A nanobody against a gamma carbonic anhydrase

The chemical problem at this site is to cover aromatic and aliphatic side chains while finding partners for the polar groups among them, including an arginine, a glutamine and exposed backbone. The target is a gamma carbonic anhydrase from core chlorophytes, possibly one domain of it. All structures and binding effects described here are computed predictions, not measurements.

Target: MARALYYLGAAFRETGQALDRVGMTLGLNFAFQEEFYRHRPVMNIVDKKPALATGAWVAPSAAVIGSVNLGPSASVWYNSVVKGDSDTVSIGEKSNVQDSAVIVGPTTIGKAVTIGHGASLYGCTIGDASLVGINATVQAGAKVETGAVVAAGAVVGPGITIPAGQVWGGNPARFLRAVKPEEANFFQAGADEYAKLATEHASA

Starting nanobody: QVQLVESGGGLVQPRGSLRLSCAASGFTSSIDAMSWYRQAPGKEREMVSTIDLRNGELNYSDSVKGRFTISRDNAKNTVYLHMNSLKPEDTAVYYCNAALPGRTPWGQGTQVTVSS

The predicted pose of the binder on its target:
């Protein structure tokens, strides 16, 4: 039943595309005709569908596909791809997935986590109040514990655990230093600021 | 195979002192840092102290700063956690952790119990 309804819906959407093309032709739009795709930024794959909690936001240019759970006030920013088509991706309260990131399940992201611009997460676990730096890669089975930091550009190998309160960097990632007490306070504050910023962008 | 062996745990009275040791063996590369963590019943493992073995830098969590001191014996690849002014809240299993390139082995833990 769900598969039959899914394909019936697709037929209606294709009909709308044909009507749009007719409208563009009648409006004398000769310089450019864009093709409408059936895919949408936030979409299900048959019976696997996104669940967005109160205040969660997905940017118009992002793709959130399949079994993806966004917690309260979590945000997925421009050009990011979150794929829950094979296994679930969970993103906790007030966590932000910044621009151009890629997240593939099974991935669990805790609360107040910042996933930096261009980061790639492939089947990993990210603890609360942690930071994954710009262009970092976190590979399958890796675990970034609560309050840990993956430095920008780092590559965290498969199955590697980054212990709580440590900063790791490089390729392959290795210990750089302990997280300082003052830095730990900023992880939550940064997540809070991004949640507020997402509200501004959602109303623009 | 890298092995970390903790010792020195036990039962101690409040405001008492205890010294934990962690001996590292079986590694083929330099250890970047050694750390102490603790896990109380029903809670997540938390960082207590870290020593960066490359430059000697020390770090402590706020809950133990001023009471605990981490030190090392370079000749034996051993780190110590000197615990003073112990409180019942310090009761936990204490784990040693080593940061090596691409690995973070853990010890089996040693129980510290501060009786009220």

Numbering is sequential along each chain and follows no antibody scheme. The site centers on target strand residues Q166, W168, R174 and F175, with P163 in a nearby loop. Each trial alters the parent, meaning the best design so far, and is judged against it.

Q: How do P101→K and G102→L in the binder's CDR3 fare?

A: They are predicted to be strongly deleterious. In the parent, P101 grazes target R174, and G102 grazes target I160, W168 and A173. The variant has no reliable pose, perhaps because proline's rigidity and glycine's flexibility help shape this loop.

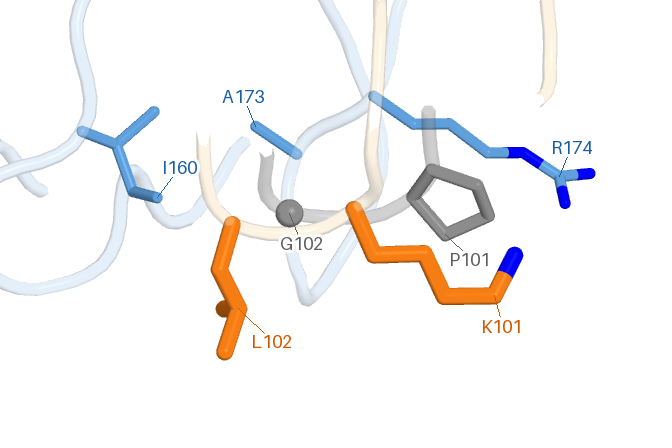
P101→K and G102→L near target I160, A173 and R174, with old side chains gray, new ones orange and target residues blue. In every panel, a dashed line is a polar contact in that particular model; the text follows the consensus of the predictions, so the two can differ.

Q: What follows from S35→R in CDR1 with R103→K in CDR3?

A: Predicted binding is greatly reduced. Binder S35 hydrogen-bonds to target Q166, while R103 only brushes target I160 and W168. No convincing complex emerges, and arginine may be too long for serine's place.

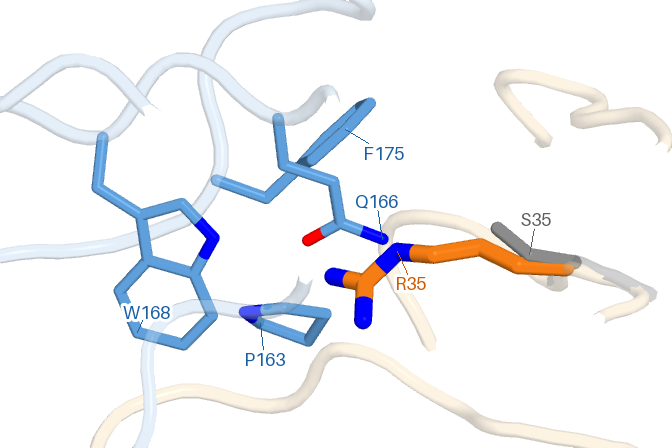
S35→R overlaid on the parent's pose, with target P163, Q166, W168 and F175.

Q: What about T50→P in CDR2 with G102→L?

A: The pair is computed to be highly unfavorable. Binder T50 rests against target A178, and G102 lightly touches the target. The variant's placement is uncertain. Proline could distort the binder's strand, and leucine could crowd CDR3.

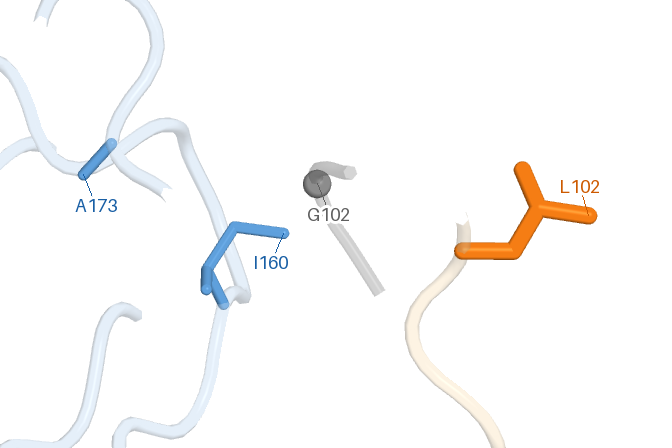
G102→L overlaid on the parent's pose, beside target I160 and A173.

Q: What do D32→Q in CDR1 and R54→L in CDR2 do?

A: They are predicted to impair binding severely. Binder D32 forms a salt bridge with target R174 and lies against F175. Binder R54 hydrogen-bonds to the backbone of target F175 and L176. Glutamine lacks the charge and leucine the side-chain donors, which may explain why no dependable pose remains.

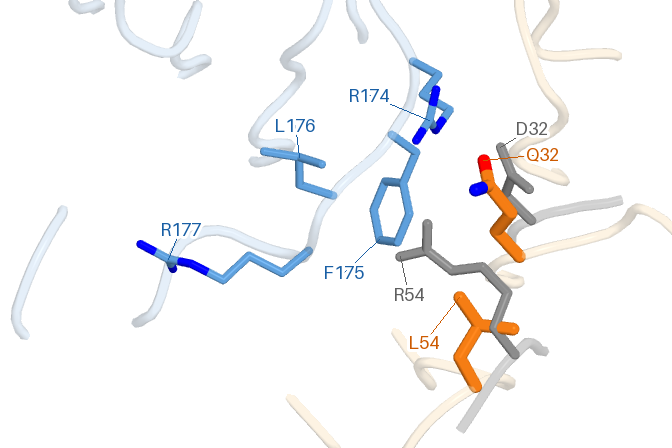
D32→Q and R54→L with target R174, F175, L176 and R177.

Q: How do T28→V in CDR1 and T104→S in CDR3 fare?

A: They are predicted to be strongly beneficial, and the variant becomes the parent. Binder position 28 has no lasting target contact before or after. S104, like the threonine, hydrogen-bonds to the backbone of target T161 and packs against P163 and W168. Serine keeps the hydroxyl and sheds a methyl, but these unchanged contacts do not explain the gain, and neither substitution can be credited alone.

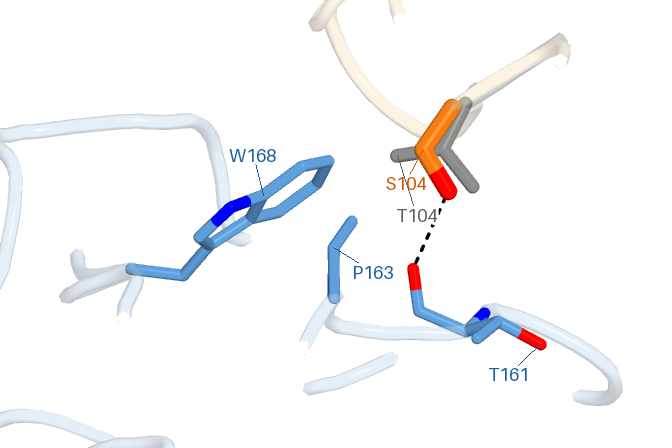
T104→S with target T161, P163 and W168.

Q: What comes of R54→L with N59→F, both in CDR2?

A: The pair is predicted to be harmful. Binder F59 keeps asparagine's contact with target A178 and reaches P181, while binder M47 gains packing against target G165 and A178. L54, however, loses arginine's backbone hydrogen bonds. The added nonpolar contact apparently does not make up for them, even with a positive charge removed from beside target R174.

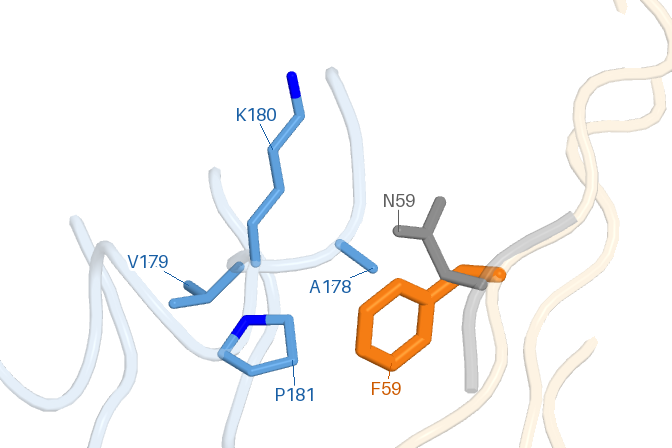
N59→F with target A178, V179, K180 and P181.

Q: What is the effect of N97→E and P101→I in CDR3?

A: Predicted binding is sharply reduced. In this parent, N97 hydrogen-bonds to target Q166 and P101 lies against target R174. The variant finds no credible pose, possibly because it adds a charge at the interface and loosens the loop.

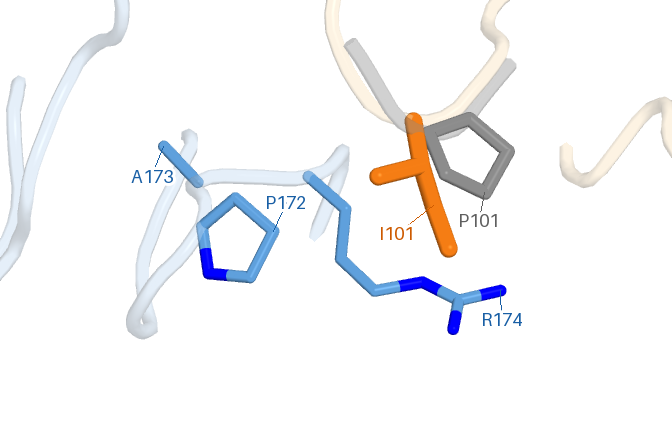
P101→I overlaid on the parent's pose, with target P172, A173 and R174.

Q: How do P101→A and G102→F fare?

A: They are computed to be very unfavorable. Alanine removes the binder's proline ring from beside target R174, and phenylalanine adds bulk where glycine skims target I160, W168 and A173. The pose becomes unreliable, perhaps through a change in loop shape.

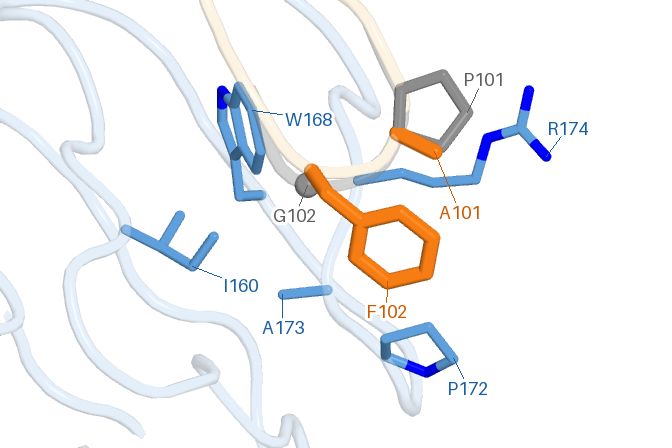
G102→F and P101→A overlaid on the parent's pose, with target I160, W168, P172, A173 and R174.

Q: What about T50→W with S104→I?

A: These are predicted to be very harmful. Binder T50 now sits against target F175 and A178, where tryptophan may not fit. Isoleucine lacks the hydroxyl that S104 can offer the backbone of target T161. No trustworthy pose results.

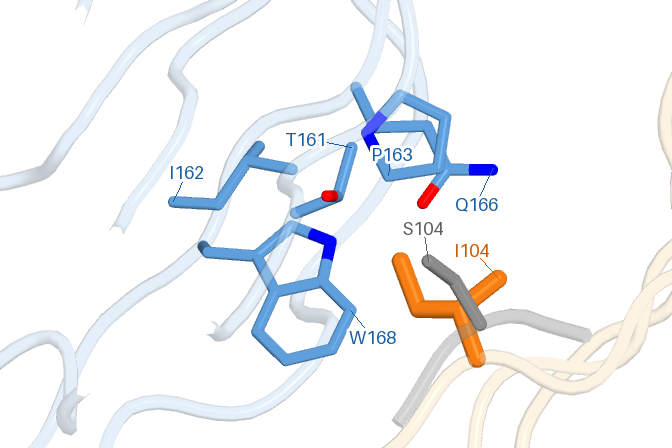
S104→I with target T161, I162, P163, Q166 and W168.

Q: What do L100→V and S104→R in CDR3 do?

A: They are predicted to impair binding greatly. Binder L100 only grazes target W168, whereas S104 nestles against target P163 and W168. Crowding by arginine is a plausible reason why the variant cannot be placed reliably.

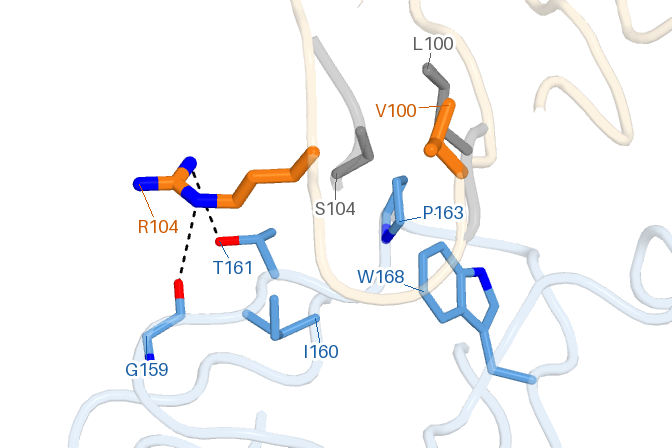
S104→R and L100→V with target G159, I160, T161, P163 and W168.

Q: What follows from N97→D with P101→K?

A: The pair is predicted to be strongly deleterious. Aspartate matches the size of binder N97 but cannot donate a side-chain hydrogen bond to target Q166. Lysine replaces proline's packing on target R174 with a like charge. Either could account for the uncertain pose.

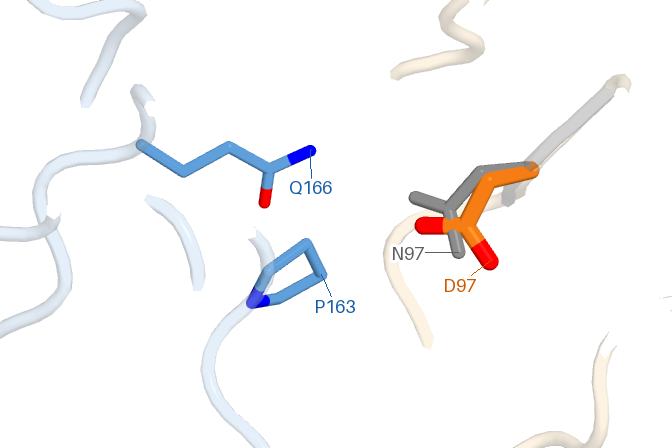
N97→D overlaid on the parent's pose, with target P163 and Q166.

Q: How do N97→Q and S104→G fare?

A: Predicted binding is much reduced, with no dependable pose. Glutamine lengthens the binder's amide facing target Q166, and glycine removes the side chain beside target T161, P163 and W168. Smaller is thus not necessarily better at 104, although glutamine may share the blame.

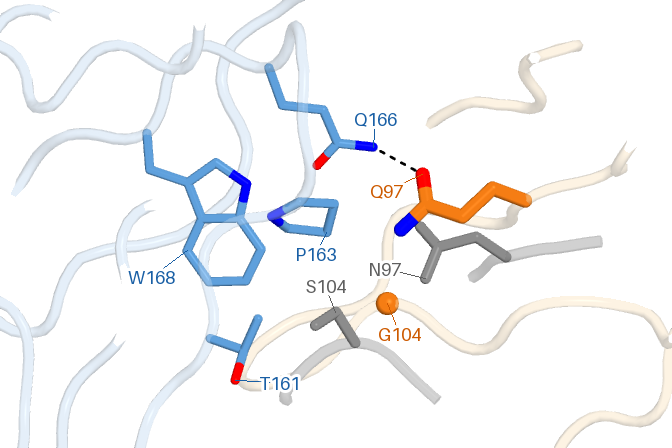
S104→G and N97→Q with target T161, P163, Q166 and W168.

Q: What comes of D32→E and A33→P in CDR1?

A: They are computed to be highly unfavorable. Both original residues pack against target F175, and D32 also pairs with target R174. Glutamate keeps the charge, yet no convincing pose survives. Its extra length or proline's backbone constraint may be responsible.

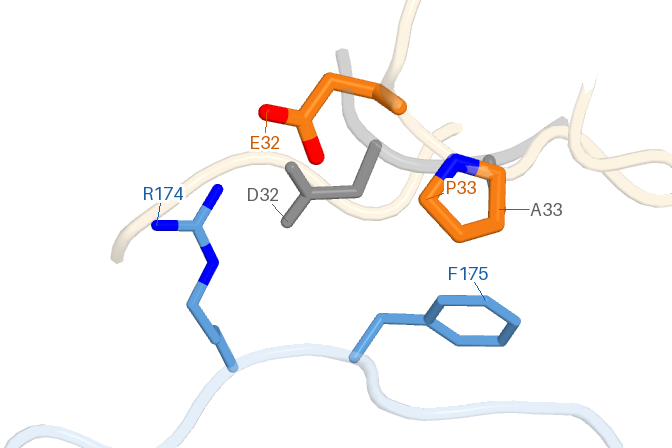
D32→E and A33→P overlaid on the parent's pose, with target R174 and F175.

Q: What is the effect of L53→T in CDR2 with L100→Q?

A: The pair is predicted to be helpful and is carried into the new parent. Binder position 53 still makes no lasting contact, and Q100 grazes target W168 as leucine did. Elsewhere, binder Y37 gains packing on target P163, and binder A99 on W168. Binder D62 loses contact with target P181, and N97 loses its hydrogen bond to Q166. The more polar residues may act indirectly, by letting the loops settle differently.

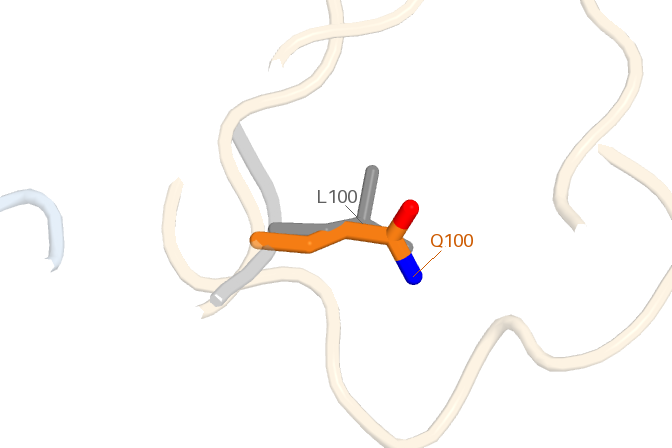
L100→Q, with no target residue close enough to be drawn.

Q: How do P101→E and S104→I fare?

A: They are predicted to be very harmful. Despite its opposite charge, binder E101 only brushes target R174, which proline packed against. I104 still touches target P163 and W168 but loses the hydrogen bond to T161. Binder T50 gains contact with target A178, and R54 no longer lies close to R174. However, binder A99 leaves W168, and G102 loses the backbone hydrogen bond it makes to target A173 in this parent, suggesting that CDR3 has shifted.

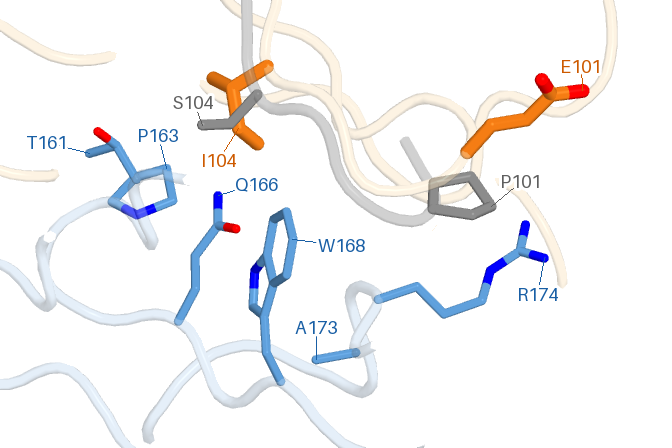
S104→I and P101→E with target T161, P163, Q166, W168, A173 and R174.

Q: What about D32→Q with N97→G?

A: Predicted binding is greatly reduced, and the pose is unreliable. Binder N97 now only skims target P163 and Q166, so losing D32's salt bridge to target R174 is a likely cause, though glycine could also unsettle CDR3.

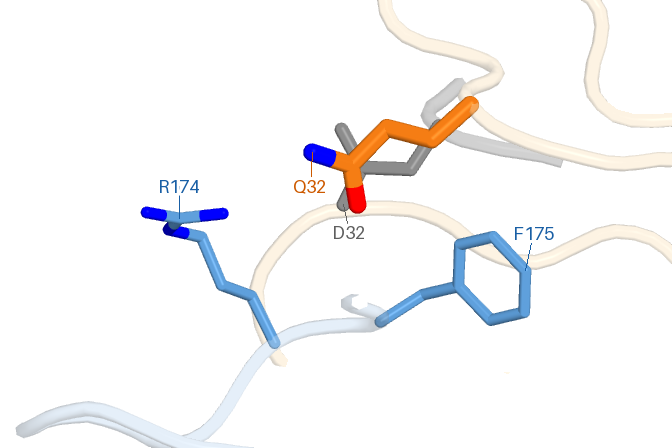
D32→Q with target R174 and F175.

Q: What do R54→L and R103→K do together?

A: They are predicted to be strongly deleterious. Binder L54 gives up the hydrogen bonds to the backbone of target F175 and L176, while K103 grazes target I160 but no longer W168. Every pairing with R54→L is computed to be unfavorable, suggesting that those bonds outweigh repulsion from target R174.

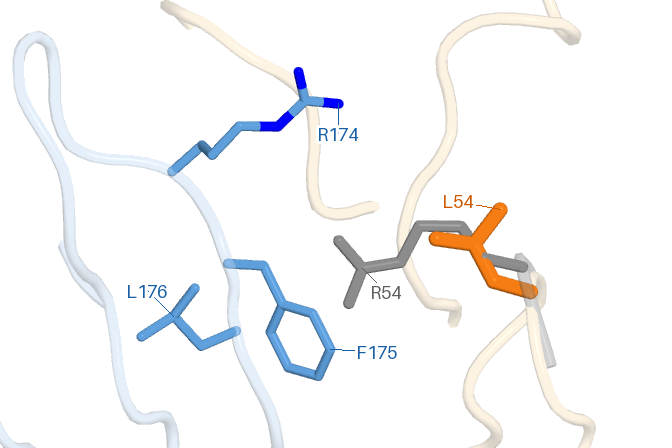
R54→L with target R174, F175 and L176.

Q: How do G102→H and S104→R fare?

A: They are predicted to impair binding severely. Binder G102 bonds backbone to backbone with target A173, and S104 to the backbone of T161. Larger side chains may prevent such close approaches, and no credible pose is found.

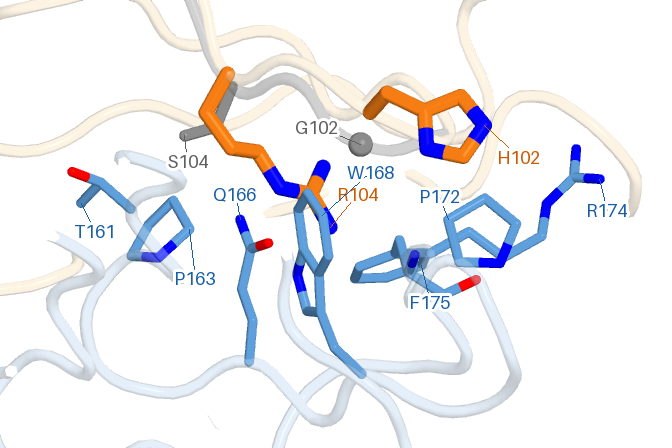
S104→R and G102→H overlaid on the parent's pose, with target T161, P163, Q166, W168, P172, R174 and F175.

The best design overall carries T28→V, L53→T, L100→Q and T104→S. Its predicted binding is greatly improved over the start, and its modelled interface is moderately confident.

Final nanobody: QVQLVESGGGLVQPRGSLRLSCAASGFVSSIDAMSWYRQAPGKEREMVSTIDTRNGELNYSDSVKGRFTISRDNAKNTVYLHMNSLKPEDTAVYYCNAAQPGRSPWGQGTQVTVSS

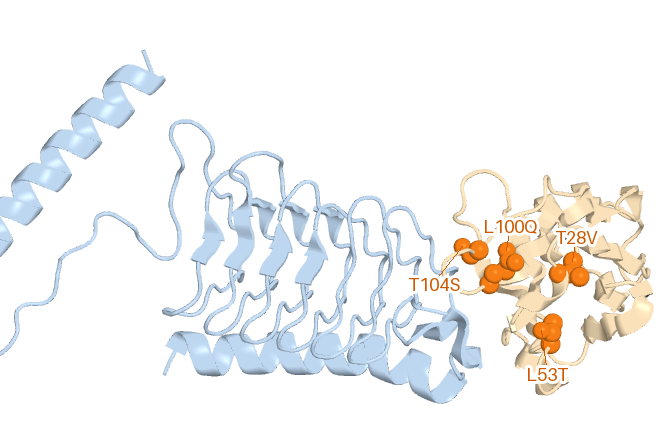
The final complex, with the target pale blue, the binder pale orange and side chains that differ from the start as orange spheres.

Because substitutions come in pairs, preferences at single positions are inferences. The predictions favor a binder with a short acid at 32 for target R174, an arginine at 54 for the backbone of target F175 and L176, and small residues at 33, 50 and 99 around F175. In CDR3 they favor proline at 101, glycine at 102 and a small hydroxyl side chain at 104, beside target T161, P163 and W168. Binder S35 and Y37 supply hydrogen bonds to target Q166, and the aromatic Y37 and W106 cover target P163.

The predictions disfavor adding bulk at binder positions 35, 50, 102 or 104, introducing proline at 33 or 50, replacing N97, and trading polar contacts for nonpolar ones. They favor keeping the main contacts and making modest changes around them.